# Stepwise substitutions in a nanobody against a BIG2 domain-containing protein

The target is a BIG2 domain-containing protein from the Bacteroidota/Chlorobiota group, and the binder is a 112-residue nanobody (VHH).

Target sequence: MKIEMLLLTVISLFALSCSTEPEPRAHIAVFPTTMTLKVGTSRPASAIVRDYKGIAPTIVWFSRGGAVALFPVSGTLVTVTGRQVGVDAARATVSSYTVDDGFLTVTVTR

Starting nanobody: EVQLVESGGGLVQAGGSLRLSCVASGIDVGGSLLAWYRQPPGNERDWVATIYGRRILYADSVKGRFTVSRDNAKNTLYLQMNSLEPEDTATYYCWDFEYEIWGQGTLVTVSS

The site lies mostly on target strands. It offers nonpolar side chains at Ala29, Phe31, Pro44, Ile48, Val73 and Leu77, positive charges at Arg43 and Arg50, and hydroxyl groups at Thr41, Ser42, Ser46, Ser74, Thr79 and the loop residue Thr76. Numbering runs sequentially along each chain rather than following an antibody scheme.

All structures and binding effects here are computed, and only experiments could confirm them. Each step alters the template, meaning the best design so far, and is compared with it.

## 1. Gly31→Thr

Binder Gly31, in CDR1, has no steady contact with the target. With threonine in its place, predicted binding is essentially unchanged. Thr31 also makes no lasting contact, so the added side chain probably has nothing to engage. The template keeps glycine.

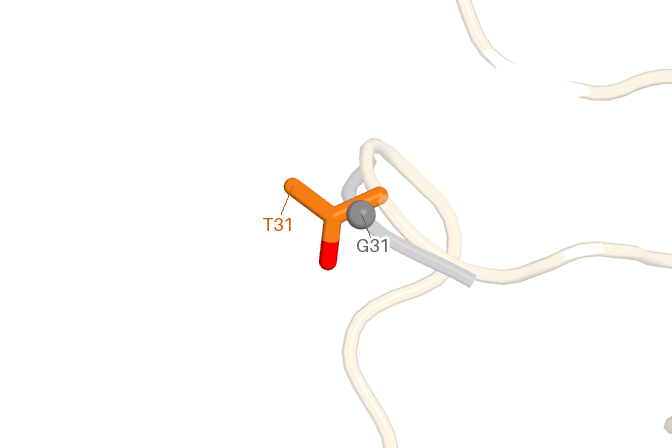
Gly31→Thr, with no target residue near enough to draw; close-ups show the old side chain in gray, the new one in orange and target residues in blue. Here and below, any dashes link polar atoms that lie close in one sampled model; the discussion ignores those that don't recur across predictions.

## 2. Thr50→Gly

Binder Thr50, in CDR2, rests against target Leu77. The glycine variant ranks far lower, and the model cannot place it on the target with confidence. Removing the side chain may leave a gap beside Leu77 or loosen the strand leading into CDR2. Thr50 stays.

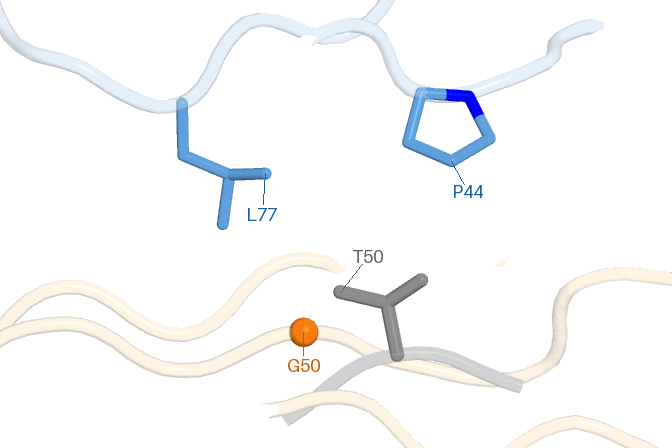
Thr50→Gly, shown with target Pro44 and Leu77.

## 3. Tyr52→Met

The ring of CDR2 Tyr52 lies against target Thr76 and Leu77. With methionine here, the nanobody is much less likely to bind, by the model, and no reliable complex emerges. Methionine is hydrophobic but flexible, and plausibly cannot replace a flat, rigid ring in covering the target or bracing CDR2. The substitution is dropped.

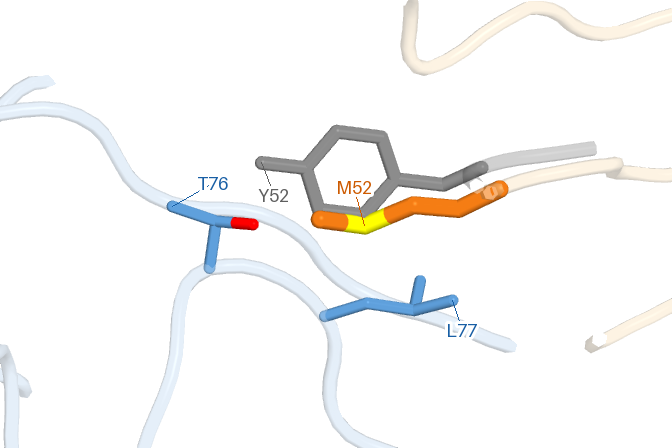
Tyr52→Met, shown with target Thr76 and Leu77.

## 4. Leu57→Phe

Binder Leu57 is another CDR2 residue touching target Leu77. Predicted affinity decreases sharply with phenylalanine, and the binding geometry becomes uncertain. Both side chains are nonpolar, which suggests a problem of shape: the larger ring may not fit the space leucine occupies. The template retains Leu57.

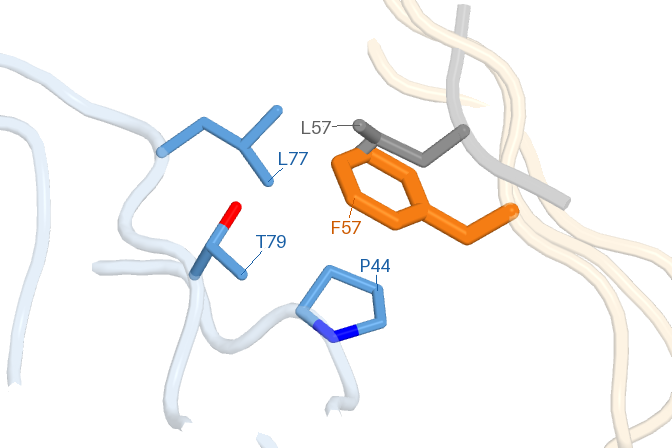
Leu57→Phe, shown with target Pro44, Leu77 and Thr79.

## 5. Leu57→Asn, Phe97→Leu and Glu100→Arg

Binder Leu57 contacts target Leu77. In CDR3, Phe97 spreads across target Phe31, Ser46, Ala47 and Ile48, while Glu100 forms a salt bridge with target Arg50.

Predicted binding is greatly reduced for the triple variant, which has no dependable placement. Asparagine brings a polar group to a nonpolar contact, leucine covers less surface than phenylalanine, and arginine sets a positive charge opposite target Arg50. Any of these could contribute, and none is kept.

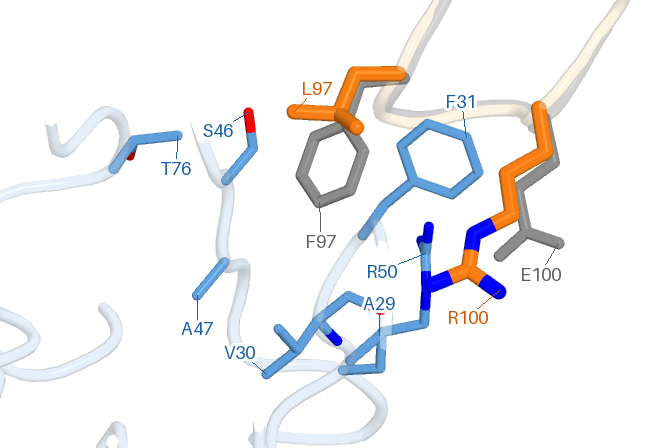
Phe97→Leu and Glu100→Arg, with the variant laid onto the template's pose near target Phe31, Ser46, Ala47 and Arg50.

## 6. Leu33→Ile, Arg55→Ala and Leu57→Asp

CDR1 Leu33 and CDR2 Arg55 and Leu57 all touch target Leu77, and Arg55 also hydrogen-bonds to its backbone. Together, the substitutions rank far below the template and leave the model unsure where the nanobody sits.

The nonpolar surroundings of Leu77 are probably disrupted: isoleucine shifts a branch, alanine removes reach and the hydrogen bond, and aspartate adds a charge that is costly to bury. Their separate effects are unknown, and the template stands.

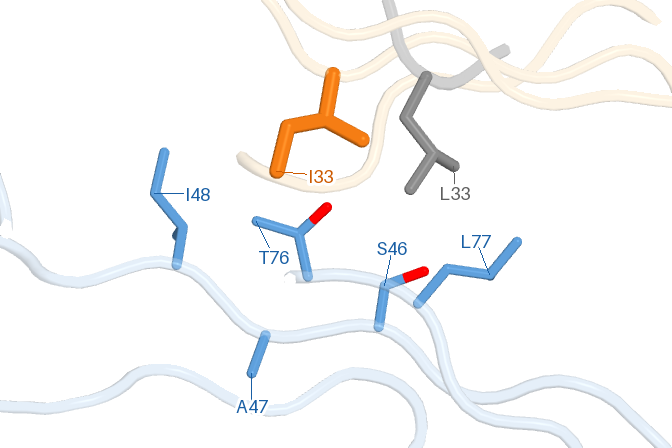
Leu33→Ile, shown with target Ser46, Ala47, Ile48, Thr76 and Leu77.

## 7. Ile56→Leu

Binder Ile56 sits in CDR2 between residues that touch the target, but has no steady contact itself. Predicted binding is improved with leucine. Leu56 likewise stays clear of the target, so contacts do not explain the gain, though an effect on CDR2 conformation is possible. This variant becomes the template.

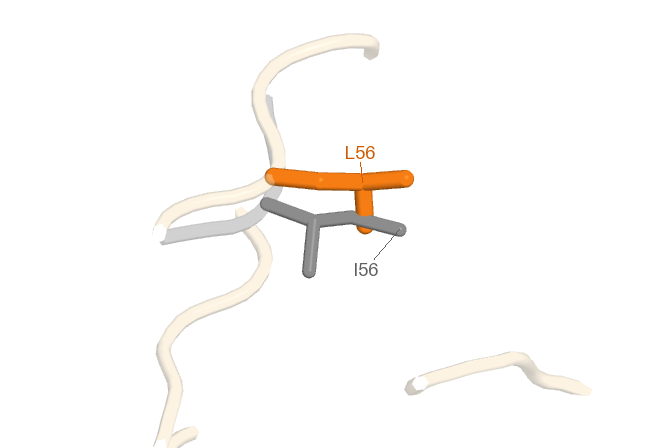
Ile56→Leu, with no target residue close enough to show.

## 8. Leu57→Ile

Binder Leu57, which lies against target Leu77, is exchanged for its isomer. The variant ranks lower. Ile57 still touches Leu77, so the difference probably lies in finer fit, since isoleucine branches closer to the backbone. Together with step 4, this suggests that shape matters here as well as hydrophobicity. Leucine remains.

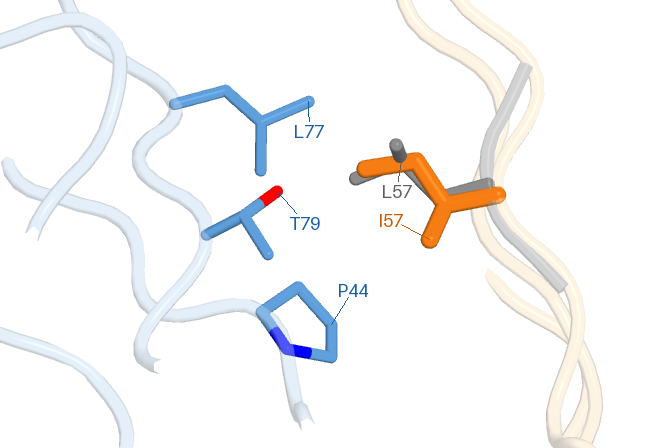
Leu57→Ile, shown with target Pro44, Leu77 and Thr79.

## 9. Tyr99→Asn

Binder Tyr99, in CDR3, makes no persistent target contact. The asparagine variant is more likely to bind, by the model. Asn99 adds no steady contact, leaving the cause unresolved; a small polar residue may simply suit this part of the loop. Asn99 joins Leu56 in the template.

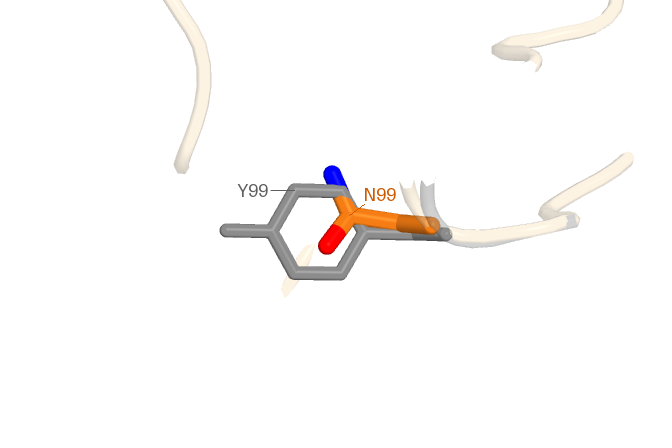
Tyr99→Asn, with no target residue within drawing range.

## 10. Arg55→Gly

In the current template, binder Arg55 lies along target Pro72 and Leu77 and hydrogen-bonds to the Leu77 backbone. Glycine brings a large decrease in predicted affinity, and no trustworthy pose is found. Losing the side chain removes both packing and the hydrogen bond, and may also make CDR2 too flexible. Glycine is not adopted.

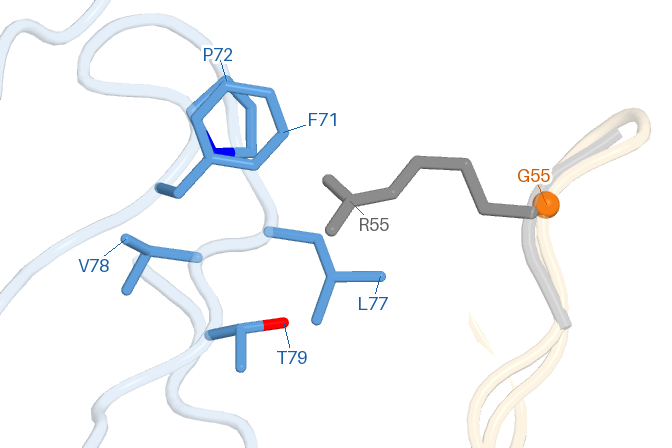
Arg55→Gly, with the variant superimposed on the template's pose near target Phe71, Pro72, Leu77, Val78 and Thr79.

## 11. Leu33→Phe, Phe97→Leu and Glu98→Gly

Binder Leu33 touches target Leu77, and Phe97 now contacts target Phe31, Ser46, Ala47, Ile48 and Thr76. CDR3 Glu98 rests on target Ile48 and makes a backbone hydrogen bond with target Arg50.

The combination ranks much lower, with no well-defined complex. Phe33 may crowd Leu77, while Leu97 and Gly98 offer less surface to the region around Ile48. Phe97→Leu also appears in step 5, but is never tested alone and cannot be singled out. All three are discarded.

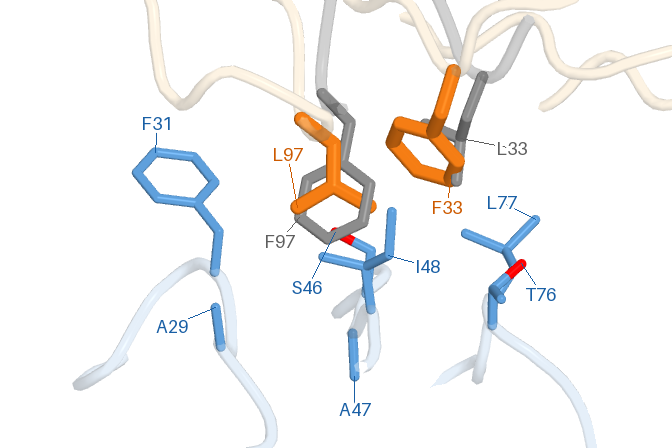
Phe97→Leu and Leu33→Phe, shown with target Phe31, Ser46, Ile48, Thr76 and Leu77.

## 12. Arg55→Ile, Phe97→His and Glu98→Phe

Binder Arg55 contacts target Pro72 and Leu77, with a hydrogen bond to the latter's backbone. Phe97 covers target Phe31, Ser46, Ala47, Ile48 and Thr76, and Glu98 meets target Ile48 and bonds through the backbone to target Arg50. With all three replaced, predicted affinity increases.

Ile55 now lies against target Val73. His97 keeps contact with target Phe31 and Ser46, and adds a hydrogen bond to Ser46 and a backbone hydrogen bond with Arg50. Phe98 preserves the Ile48 contact and the backbone bond. Elsewhere, binder Leu57 reaches target Pro44 and Trp102 reaches target Phe31, while Thr50 loses target Leu77 and Tyr52 loses its packing on Thr76 and Leu77.

The nanobody appears to settle slightly differently. Histidine plausibly suits a patch that is both aromatic and polar, and the other new side chains meet nonpolar partners. No single substitution can take the credit, and all three enter the template.

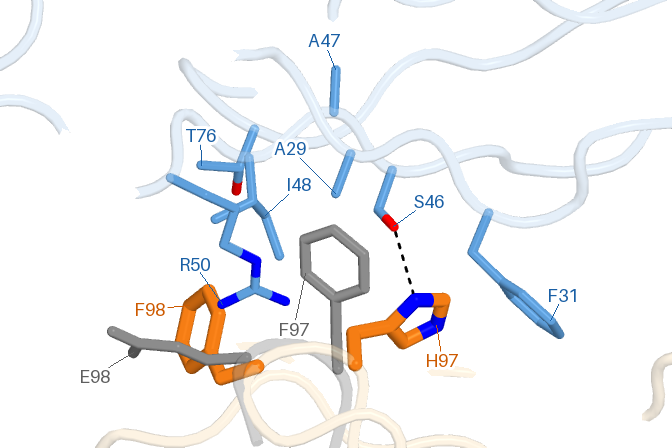
Phe97→His and Glu98→Phe, shown with target Phe31, Ser46, Ile48 and Arg50.

## 13. Phe98→Val

Binder Phe98 sits against target Ile48 and makes the backbone hydrogen bond with target Arg50. Valine greatly reduces predicted binding. Val98 retains both interactions, but binder Leu57 no longer touches target Pro44. A short side chain branched near the backbone may cover Ile48 poorly and shift the nanobody, although the contacts do not fully explain so large a drop. Phe98 is kept.

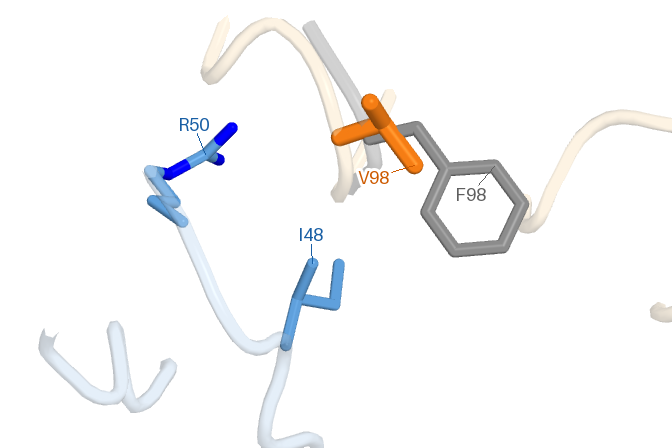
Phe98→Val, shown with target Ile48 and Arg50.

## 14. Glu100→Lys

Binder Glu100 pairs with target Arg50 in a salt bridge. By the model, the lysine variant is far less likely to bind, and its position on the target is unresolved. The charge reversal probably turns attraction into repulsion, which also fits the result with arginine in step 5. The template keeps Glu100.

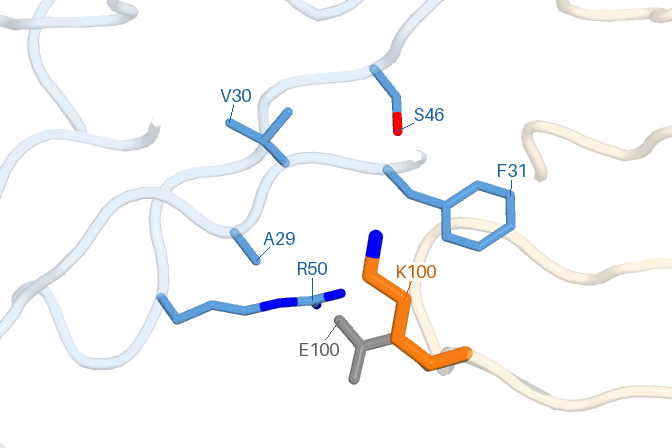
Glu100→Lys, with the variant overlaid on the template's pose near target Ala29, Phe31 and Arg50.

## 15. Phe98→Leu

Leucine replaces binder Phe98, which contacts target Ile48 and bonds through the backbone to target Arg50. The variant ranks below the template, though by less than the valine variant does.

Leu98 keeps both interactions, but its neighbor His97 moves toward target Ala47 and Ile48, losing Phe31 and its own backbone bond with Arg50. Binder Leu57 again loses target Pro44. The order of phenylalanine, leucine and valine suggests that, in this template, a larger side chain helps hold the arrangement in place. Phenylalanine stays.

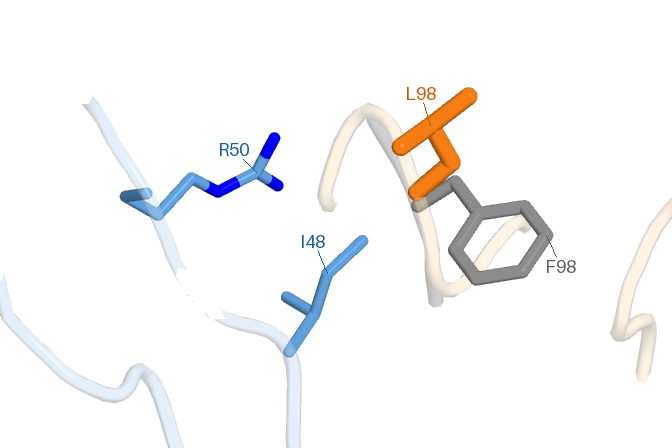
Phe98→Leu, shown with target Ile48 and Arg50.

## 16. Leu33→Ile, Tyr52→Leu and Leu57→Arg

Binder Leu33 contacts target Leu77, Tyr52 now only grazes target Ser74 and Thr76, and Leu57 spans target Pro44 and Leu77. Predicted affinity falls steeply with the three substitutions, and the model finds no convincing way to seat the nanobody. A long, charged arginine at a nonpolar contact is a plausible cause, but the changes at 33 and 52 may also contribute. None is carried forward.

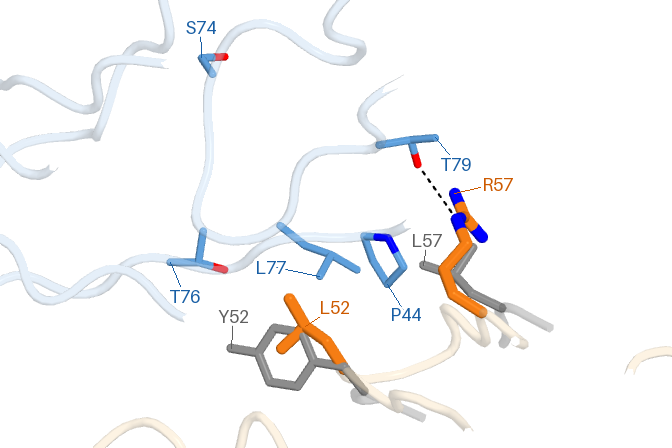
Leu57→Arg and Tyr52→Leu, shown with target Pro44, Ser74, Thr76, Leu77 and Thr79.

## The resulting design

The best design is the template from step 12, carrying Arg55→Ile, Ile56→Leu, Phe97→His, Glu98→Phe and Tyr99→Asn. It ranks far above the starting nanobody, and its interface is predicted with confidence.

Final nanobody: EVQLVESGGGLVQAGGSLRLSCVASGIDVGGSLLAWYRQPPGNERDWVATIYGRILLYADSVKGRFTVSRDNAKNTLYLQMNSLEPEDTATYYCWDHFNEIWGQGTLVTVSS

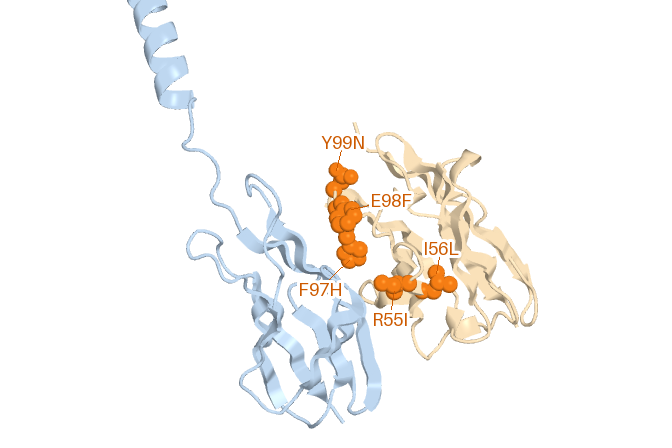
The whole final complex, with the target in pale blue, the binder in pale orange and side chains that differ from the start as orange spheres.

## What this target wants from a binder

The predictions favor closely fitted nonpolar side chains around target Leu77, Pro44 and Val73. Binder Leu33 touches Leu77, Leu57 bridges Leu77 and Pro44, and Ile55 meets Val73. At 57, leucine outranks both phenylalanine and isoleucine, while the preference at 33 rests only on combined substitutions.

Around target Phe31 and Ile48, the favored design uses rings. Framework Tyr37 and Trp102 and CDR3 Trp95 and His97 surround Phe31, with His97 also hydrogen-bonding to target Ser46. Phe98 covers Ile48 and outranks smaller aliphatic residues. Both His97 and Phe98 make backbone hydrogen bonds with target Arg50.

The target's arginines are met by acidic partners: binder Glu100 for Arg50, and framework Asp46 for Arg43, beside Trp47 on Arg43 and Pro44. The framework contacts and Trp95 are never varied, so their importance is inferred from the structure alone. Leu56 and Asn99 improve predicted binding without steady target contacts.

The predictions argue against a positive charge at binder position 100, glycine at 50 or 55, methionine at 52 and a smaller aliphatic side chain at 98. The results at 50 and 52 come from the starting template, before those residues lose their packing on the target. Polar or charged residues at 57 also look unfavorable, although they are tested only alongside other substitutions.